# Tuning an antibody Fv against a mannose PTS EIIAB component

The target is the mannose-specific EIIAB component of the bacterial phosphotransferase system, which couples sugar uptake to phosphorylation. The site comprises a helix, the loop and short strand that follow it, and part of a second helix.

Target sequence, possibly a single domain: MIGLVLITHGTLSQVLVETVSMIMGPQTDLTAITFSARESVETLRQKALDAIAPYRENGCLVMTDVLGGSATNICVELLKTDNIRVLTGVNLPMVMEAANHRNTTDVTALAQRSRDGAMRGIIDLKAFYEERMAKKKAPTA

Starting Fv: VH: QVQLVQSGAEVKKPGASVKVSCKAFGYTYTVQVIHWVRQAPGQGLEWVGWIILSFDKTKYAQKFQGRVTMTRDTSISTAYMELSRLRSDDTAVYYCARLLIGAHTLYLDVWGQGTMVTVSS VL: DIQMTQSPSSVSASVGDRVTIACRASQDIRHHVNWYQQRPGKAPQLLIYAAKRLQSGVPSRFSGSGSGTDFTLTINSLQPEDFATYYCQQSNNTTTTFGGGTKLEIK

A model of the two together, with the target as the first chain:
């Protein structure tokens, strides 16, 4: 099973995992790594490596917050490791896509699928409904 | 931090029902899934089921399906377990426990003090 | 259901001894095993999660090992407060199962 590890500033990672669990039920191998203002970057790095370790053989999808932030920067060393992929800009659709499909793909395919799912999950809702209304047939058309 | 406080001991006759409460204190927003586990006198731990507090979604052990109902009142951060058609072998201490979310596995990190339910004629 | 077979059912030991408690799952559950300590009259308390990870505040004399189907809890240099009942628990899915327990008694 591919492990899913979220690494974010503050508690964003924990909140996302809790929200996924609320919607989809409790999830195994879905781990949240938080980073408080009181922690050093080295502490964050060690927490991340420890969380990822069980999944090095079968694959790990790491999902971080902002590109250029500490949570993402500590993951750069992981890019040289086979079976580890890192996505930035985590959102709820990304995590849900990963959790739904991690048992049917390898980690490379899962990363691409999860990135695409994250983007598909962002919709301008007004534009979406206006397009649907435009396609609706009038009774006299 | 989080604490779970359960309702007091109950004595019931066979055929009755019992409803045990489990109230969360502290950082209650982190209490999202509550498990219920019972322990008959001198016996081991037996899982009864769980409830997701925010969505009122439940899962029960097959042994209890049809006799147990888990509910909640999120306005007071309280979970409930009701067991009907009680028998003498339902005599046990009933525990509630919080499921920790966001770790490598699912485990119960905060437990209530337990509620003794005695079923006797 | 995943069955957890715990052995021995009881063990007598002295302060300072090393004790090993075994737990076997009916199928491969990877690292999804937790260990709990229960003192008489008290609620269970988590000791170890994910087979090997020590819960915060748990003394380092406790350790867990194993993966797949065979798991052990080891207590090095027993202390008086360690005389209790120990349970393994599988957490491989959303339904969970406990082992039968191992009562650790003072010799």
């Amino acid at each position: 099973m591919i492990g899913l590890v979220l690494i974010t500033h503050g508690t964003l990672s924990q909140v996302l995992v809790e929200t996924v669990s609320m919607i989809m039920g409790p999830q195994t191998d879905l781990t949240a790594i938080t980073f408080s203002a009181r922690e050093s970057v080295e502490t964050l790095r060690q927490k991340a490596l420890d969380a990822i370790a069980p999944y090095r053989e079968n694959g790990c999808l790491v999902m971080t917050d902002v590109l250029g932030g500490s949570a993402t920067n500590i993951c750069v060393e992981l890019l040289k490791t086979d079976n580890i992929r890192v996505l930035t800009g985590v959102n709820l659709p990304m995590v849900m896509e990963a959790a739904n499909h991690r048992n049917t793909t390898d980690v490379t395919a899962l990363a691409q699928r999860s990135r695409d799912g994250a983007m598909r999950g962002i919709i301008d809702l007004k534009a979406f409904y206006e397009e649907r209304m435009a396609k609706k047939k009038a009774p006299t058309a | 931090q989080v604490q779970l406080v359960q309702s007091g001991a109950e004595v019931k006759k066979p055929g009755a029902s019992v409803k045990v409460s489990c109230k969360a204190f502290g950082y209650t927003y982190t209490v999202q899934v509550i498990h219920w586990v019972r322990q008959a006198p001198g016996q081991g731990l037996e899982w009864v089921g769980w409830i997701i507090l925010s969505f009122d979604k439940t899962k029960y052990a097959q042994k209890f399906q049809g006799r147990v109902t888990m509910t909640r009142d999120t306005s007071i951060s309280t979970a409930y377990m009701e067991l009907s058609r009680l028998r003498s072998d339902d005599t046990a201490v009933y525990y509630c426990a919080r499921l920790l979310i966001g770790a490598h596995t699912l485990y119960l990190d905060v437990w209530g003090q337990g509620t003794m339910v005695t079923v006797s004629s | 259901d995943i069955q957890m077979t715990q052995s021995p059912s009881s063990v007598s030991a002295s302060v300072g001894d090393r004790v090993t408690i075994a737990c076997r799952a009916s199928q491969d559950i990877r690292h999804h095993v937790n260990w709990y300590q229960q003192r008489p009259g008290k609620a269970p308390q988590l000791l170890i999660y994910a087979a090997k990870r020590l819960q915060s505040g748990v003394p380092s004399r406790f350790s867990g090992s194993g993966s797949g189907t065979d798991f052990t809890l080891t207590i090095n240099s027993l202390q008086p407060e360690d005389f209790a009942t120990y349970y393994c628990q599988q957490s491989n899915n959303t339904t969970t199962t406990f082992g039968g327990g191992t009562k650790l008694e003072i010799k």

Numbering is sequential along each chain. Binder residues carry a VH or VL label, and unlabelled residues belong to the target. All structures and effects on binding here come from computation rather than experiment. Each candidate is built on the best design so far, called the parent sequence.

## CDR-H3 and the surrounding loops

Candidate 1 combines L to I at VH position 99, G to L at VH position 102 and R to Y at VL position 30, which together make predicted binding far worse. In the parent sequence, VH L99 rests on P26, VH G102 pairs backbone to backbone with A32, and VL R30 touches M1 and forms a salt bridge with D29. Tyrosine cannot keep that bridge, and leucine may crowd the strand, but without a reliable model of the complex the cause stays open.

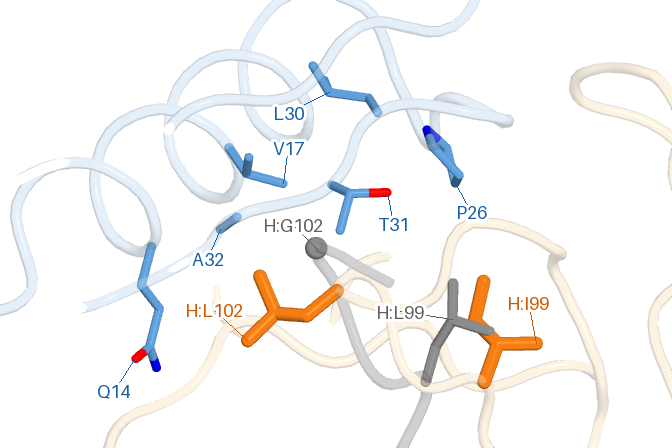
L to I at VH position 99 and G to L at VH position 102 are shown near P26 and A32, with old side chains gray, new ones orange and target residues blue. Each close-up shows one of several predicted models, with close polar atoms joined by dashes; some don't hold up in repeat predictions, and the text doesn't count them.

Candidate 2, with H to E at VH position 104, is predicted to underperform the parent sequence badly. The histidine lies against A51 and makes a backbone hydrogen bond with D29, whereas the mutant cannot be placed with confidence. A negative charge may be unwelcome near D29 and D50.

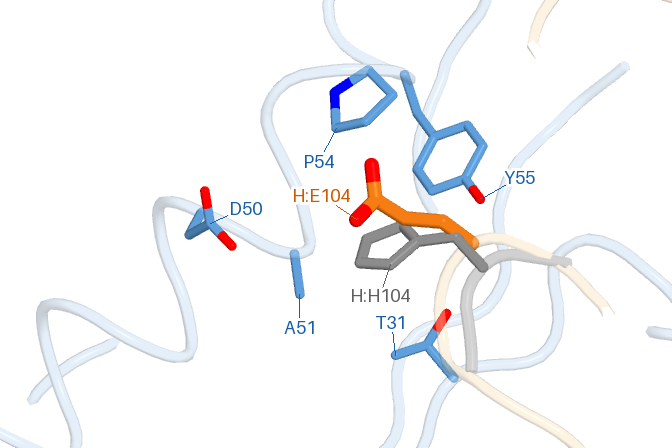
H to E at VH position 104 is overlaid on the parent pose near D50, A51 and Y55.

Candidate 3, the V to L variant at VH position 33, is modelled as a much weaker binder. Valine sits against P26, and leucine yields no dependable binding pose. Both are hydrophobic, so length or branching is the likely problem.

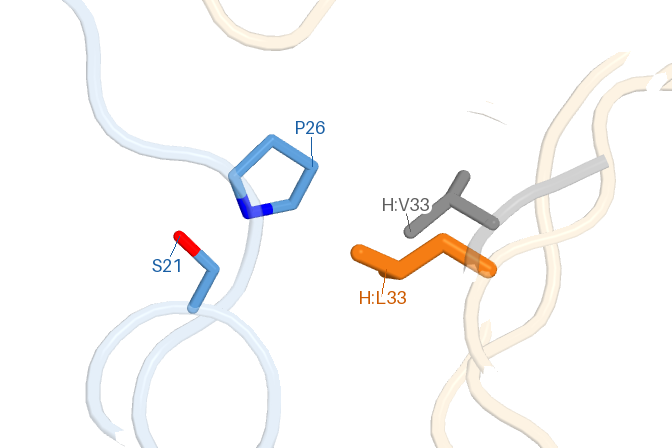
V to L at VH position 33 is shown with S21 and P26.

In candidate 4, Q to L at VH position 32 and G to K at VH position 102 make computed binding far worse. The original residues contact E18 and the A32 backbone, respectively. The new contacts are uncertain, and neither mutation can be singled out.

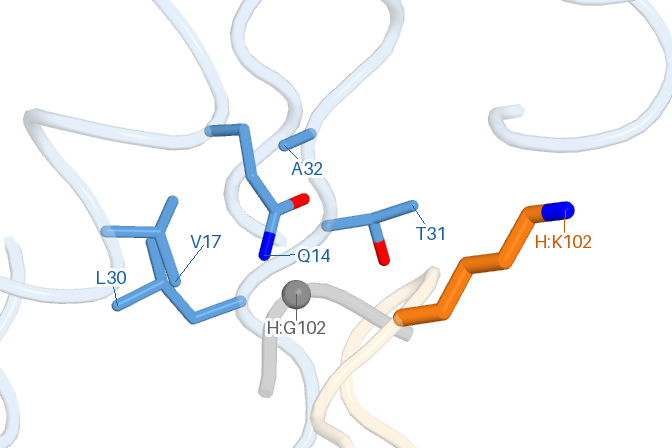
G to K at VH position 102 is overlaid on the parent pose near Q14, V17 and A32.

Candidate 5, with H to Y at VH position 104 and H to E at VL position 32, falls far short of the parent sequence in predicted binding. Both histidines hydrogen-bond to D29, and VL H32 also leans on T28. No trustworthy pose emerges, though glutamate beside D29 would plausibly be repelled. The starting Fv remains the parent sequence.

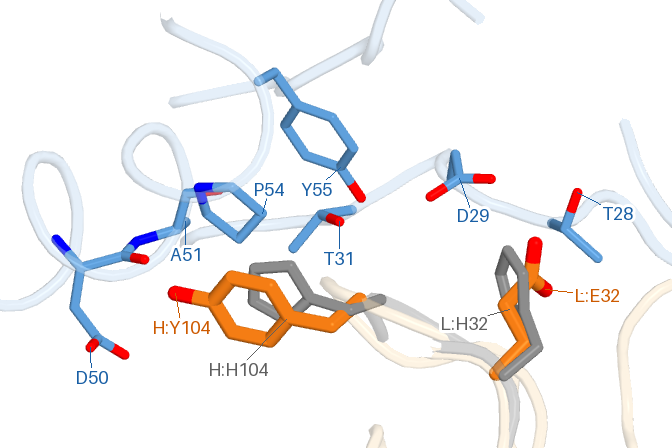
H to Y at VH position 104 and H to E at VL position 32 are overlaid on the parent pose around T28, D29 and A51.

Candidate 6, carrying H to P at VH position 104 and N to T at VL position 93, is a stronger predicted binder. Proline only grazes D29, T31 and Y55, giving up histidine's backbone bond and A51 contact. VL position 93 loses its faint contact with T28, and VL R53 loses its salt bridge to D50. These losses do not explain the gain, although proline might stiffen CDR-H3 in a useful shape. Both mutations carry forward.

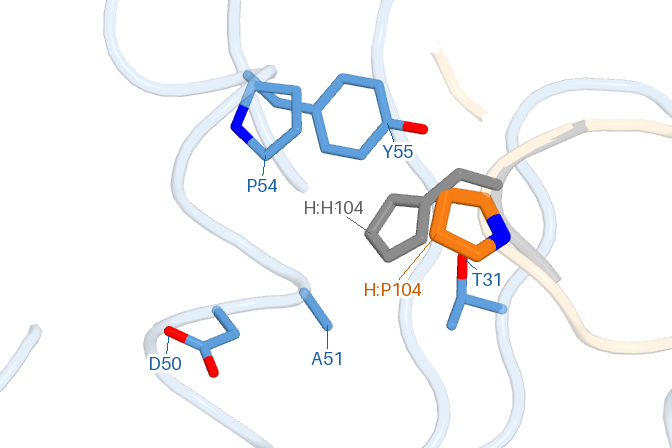
H to P at VH position 104 is shown with T31, A51 and Y55.

## The CDR-H3 tip between helix and strand

In candidate 7, I to F at VH position 101 and R to L at VL position 53 worsen predicted binding. Phenylalanine keeps the backbone hydrogen bond to Q14 and the contacts with E18 and S21, but trades V17 for P26, while VH F55 picks up I23. Leucine loses the arginine's hydrogen bond to the D50 backbone. Either mutation could be responsible, and both are dropped.

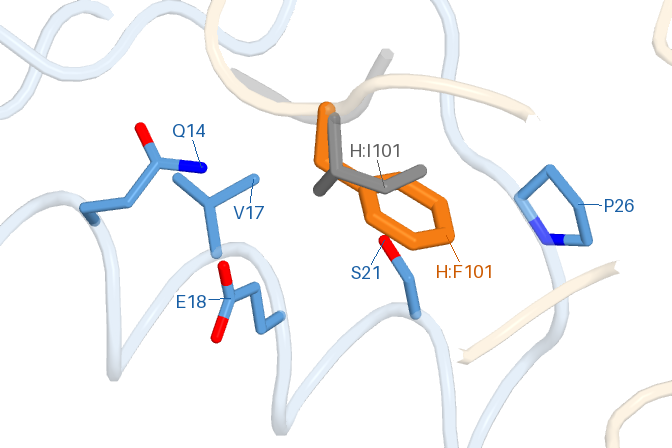
I to F at VH position 101 is shown with Q14, V17, E18, S21 and P26.

Candidate 8, with only G to K at VH position 102, is expected to underperform the parent sequence by a wide margin. Glycine pairs with the A32 backbone, while the lysine variant has no well-defined pose. A long, charged side chain probably fits poorly this close to the strand, and glycine stays.

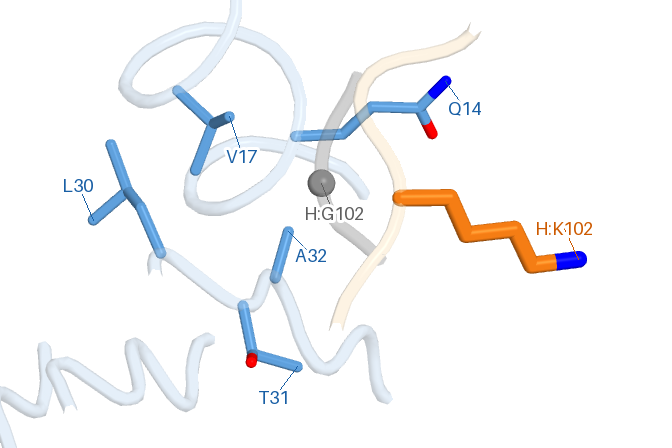
G to K at VH position 102 is shown with V17, L30 and A32.

Candidate 9, the A to G variant at VH position 103, is modelled as a stronger binder. Alanine merely brushes L30 and T31, whereas glycine makes a backbone hydrogen bond to T31. Removing the methyl group may let the loop settle against the strand. VL H31 loses its hydrogen bond to D29, but this becomes the parent sequence.

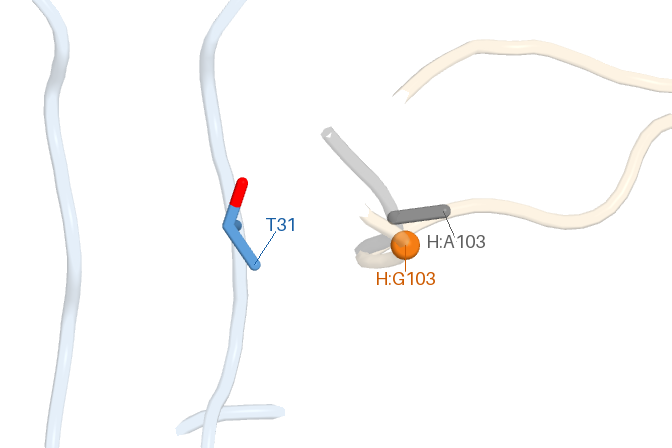
A to G at VH position 103 is shown beside T31.

## Around the target's proline loop and the interface rim

In candidate 10, V to I at VH position 33, I to V at VH position 52 and T to D at VL position 94 improve predicted binding. Each keeps its partner: P26, M22 and P26, respectively. VH K57 now reaches M24 and G25, while VH Q32 releases E18 and VH I101 releases V17 and S21, suggesting a shift toward the loop. Isoleucine retains valine's beta branch, which may be why it is tolerated where leucine is not. All three carry forward, with their individual effects unknown.

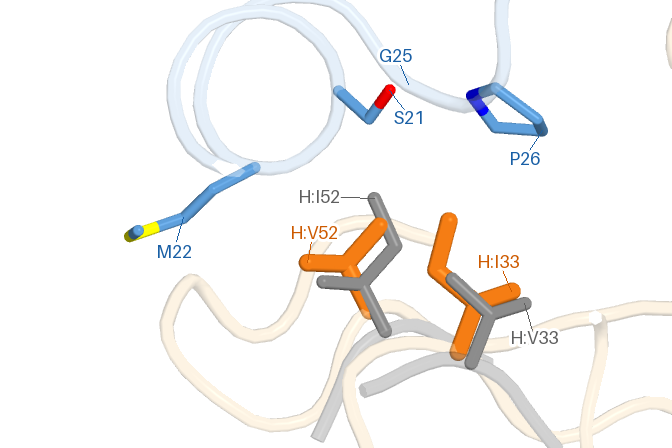
V to I at VH position 33 and I to V at VH position 52 are shown with M22, G25 and P26.

Candidate 11, with S to N at VH position 54 and H to F at VL position 31, roughly matches the parent sequence in computed binding. Asparagine firms up a marginal M22 contact, and phenylalanine lies against P54 and Y55 as histidine does. VH T30 gains E18, and VH I101 regains V17 and S21. The extra contacts bring no clear advantage, and neither mutation is kept.

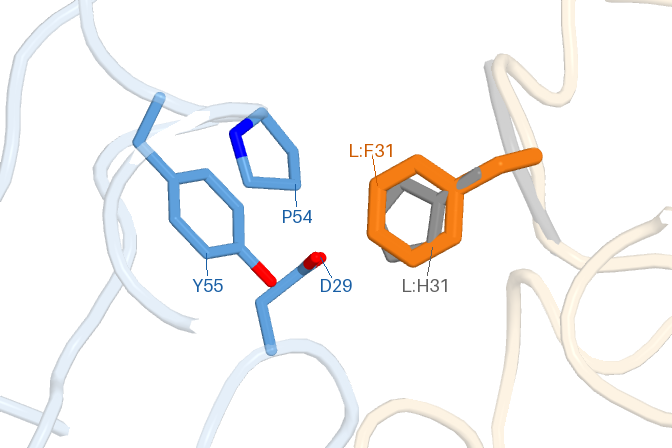
H to F at VL position 31 is shown with D29, P54 and Y55.

Candidate 12, combining G to K at VH position 102, H to F at VL position 31 and S to T at VL position 91, is a far weaker predicted binder. All three positions keep their contacts, including the backbone pairing with A32. However, VH G103 loses its bond to T31 as VH P104 gains a backbone bond to D29. Given candidate 8, lysine is the main suspect, perhaps because it displaces the loop. The parent sequence stands.

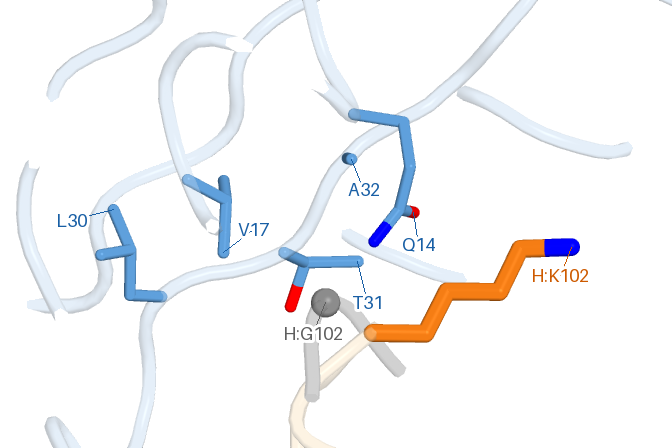
G to K at VH position 102 is shown with Q14, T31 and A32.

## The heavy-chain loops along the target helix

In candidate 13, Y to S at VH position 29 and L to K at VH position 100 make modelled binding better. Neither position holds a steady target contact before or after, so contacts offer no explanation. An indirect effect on loop shape is possible, and both mutations are kept.

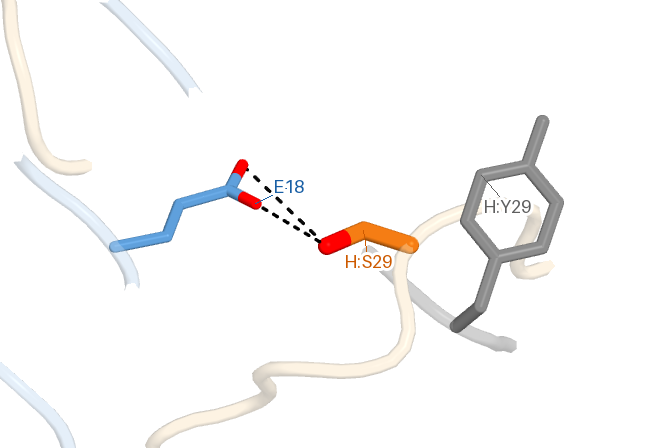
Y to S at VH position 29 is shown with E18.

Candidate 14, with F to T at VH position 55 and S to L at VL position 91, is predicted to underperform the parent sequence. Threonine still touches M22 and adds a hydrogen bond to its backbone, but loses the ring's contact with I23. VL position 91 continues to skim T28. Elsewhere, VL H31 leaves P54 and Y55, and the VH G103 bond to T31 again gives way to one between VH P104 and D29. Lost hydrophobic packing may contribute, and both mutations are discarded.

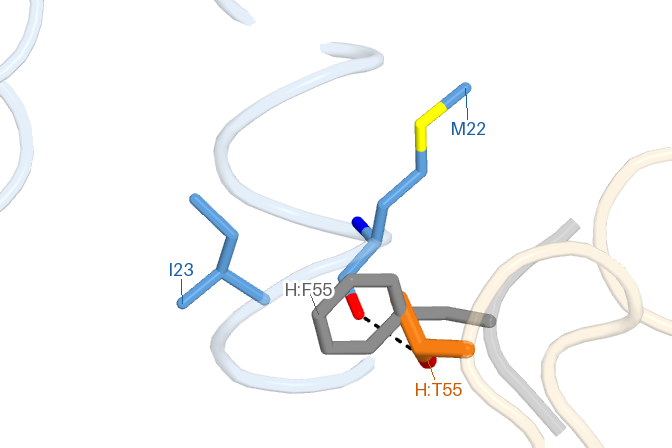
F to T at VH position 55 is shown with M22 and I23.

Candidate 15, carrying K to L at VH position 100 and G to F at VH position 102, is computed to be a weaker binder. Phenylalanine preserves the backbone pairing and adds packing against Q14, V17, E18 and A32. VH I101 recovers V17, and VL H31 and VL R53 recover hydrogen bonds to D29 and D50. Meanwhile, VH W50 loses G25, VH V52 loses M22 and VH F55 loses I23. The ring may fit at CDR-H2's expense, but the reversion at VH position 100 could also matter. Neither is kept.

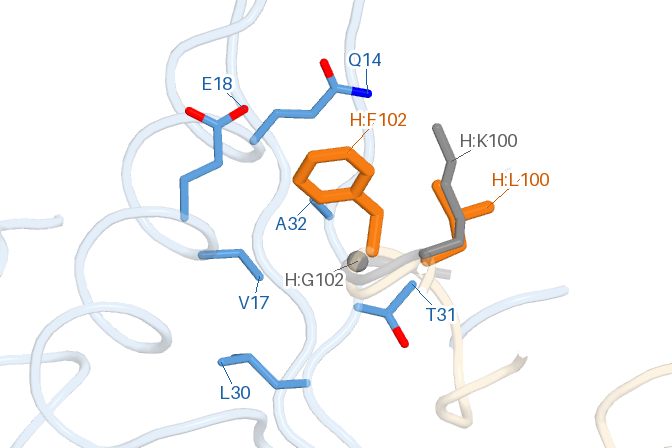
K to L at VH position 100 and G to F at VH position 102 are shown with Q14, V17, E18 and A32.

## The whole interface

The best design is candidate 13, which includes the mutations from candidates 6, 9 and 10 and is predicted to bind far better than the starting Fv.

Final Fv: VH: QVQLVQSGAEVKKPGASVKVSCKAFGYTSTVQIIHWVRQAPGQGLEWVGWIVLSFDKTKYAQKFQGRVTMTRDTSISTAYMELSRLRSDDTAVYYCARLKIGGPTLYLDVWGQGTMVTVSS VL: DIQMTQSPSSVSASVGDRVTIACRASQDIRHHVNWYQQRPGKAPQLLIYAAKRLQSGVPSRFSGSGSGTDFTLTINSLQPEDFATYYCQQSNTDTTTFGGGTKLEIK

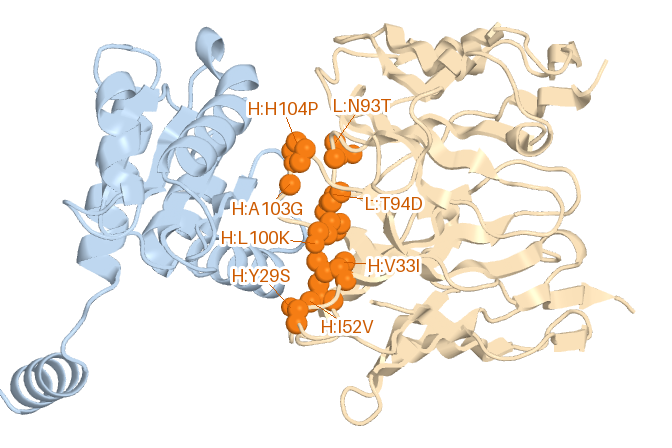
The final complex is shown with the target pale blue, the binder pale orange and side chains that differ from the start as orange spheres.

The predictions favor a CDR-H3 tip that binds through its backbone: VH I101 to Q14, VH G102 to A32 and VH G103 to T31, with glycine preferred at the latter two positions. They also favor hydrophobic side chains around P26 (VH I33, VH W50, VH L99 and VH L106), with VH V52 on M22 and the aromatic VH F55 across M22 and I23. The acidic D29 suits positive or hydrogen-bonding partners, here VL R30 and VL H32, while either ring tried at VL position 31 can cover P54 and Y55.

The clearest things to avoid are lysine at VH position 102, glutamate at VH position 104 and leucine at VH position 33, each of which sharply weakens predicted binding on its own. Other bulky residues at VH position 102, glutamate at VL position 32 and a small polar residue at VH position 55 also look unfavorable, though they appear only alongside other mutations.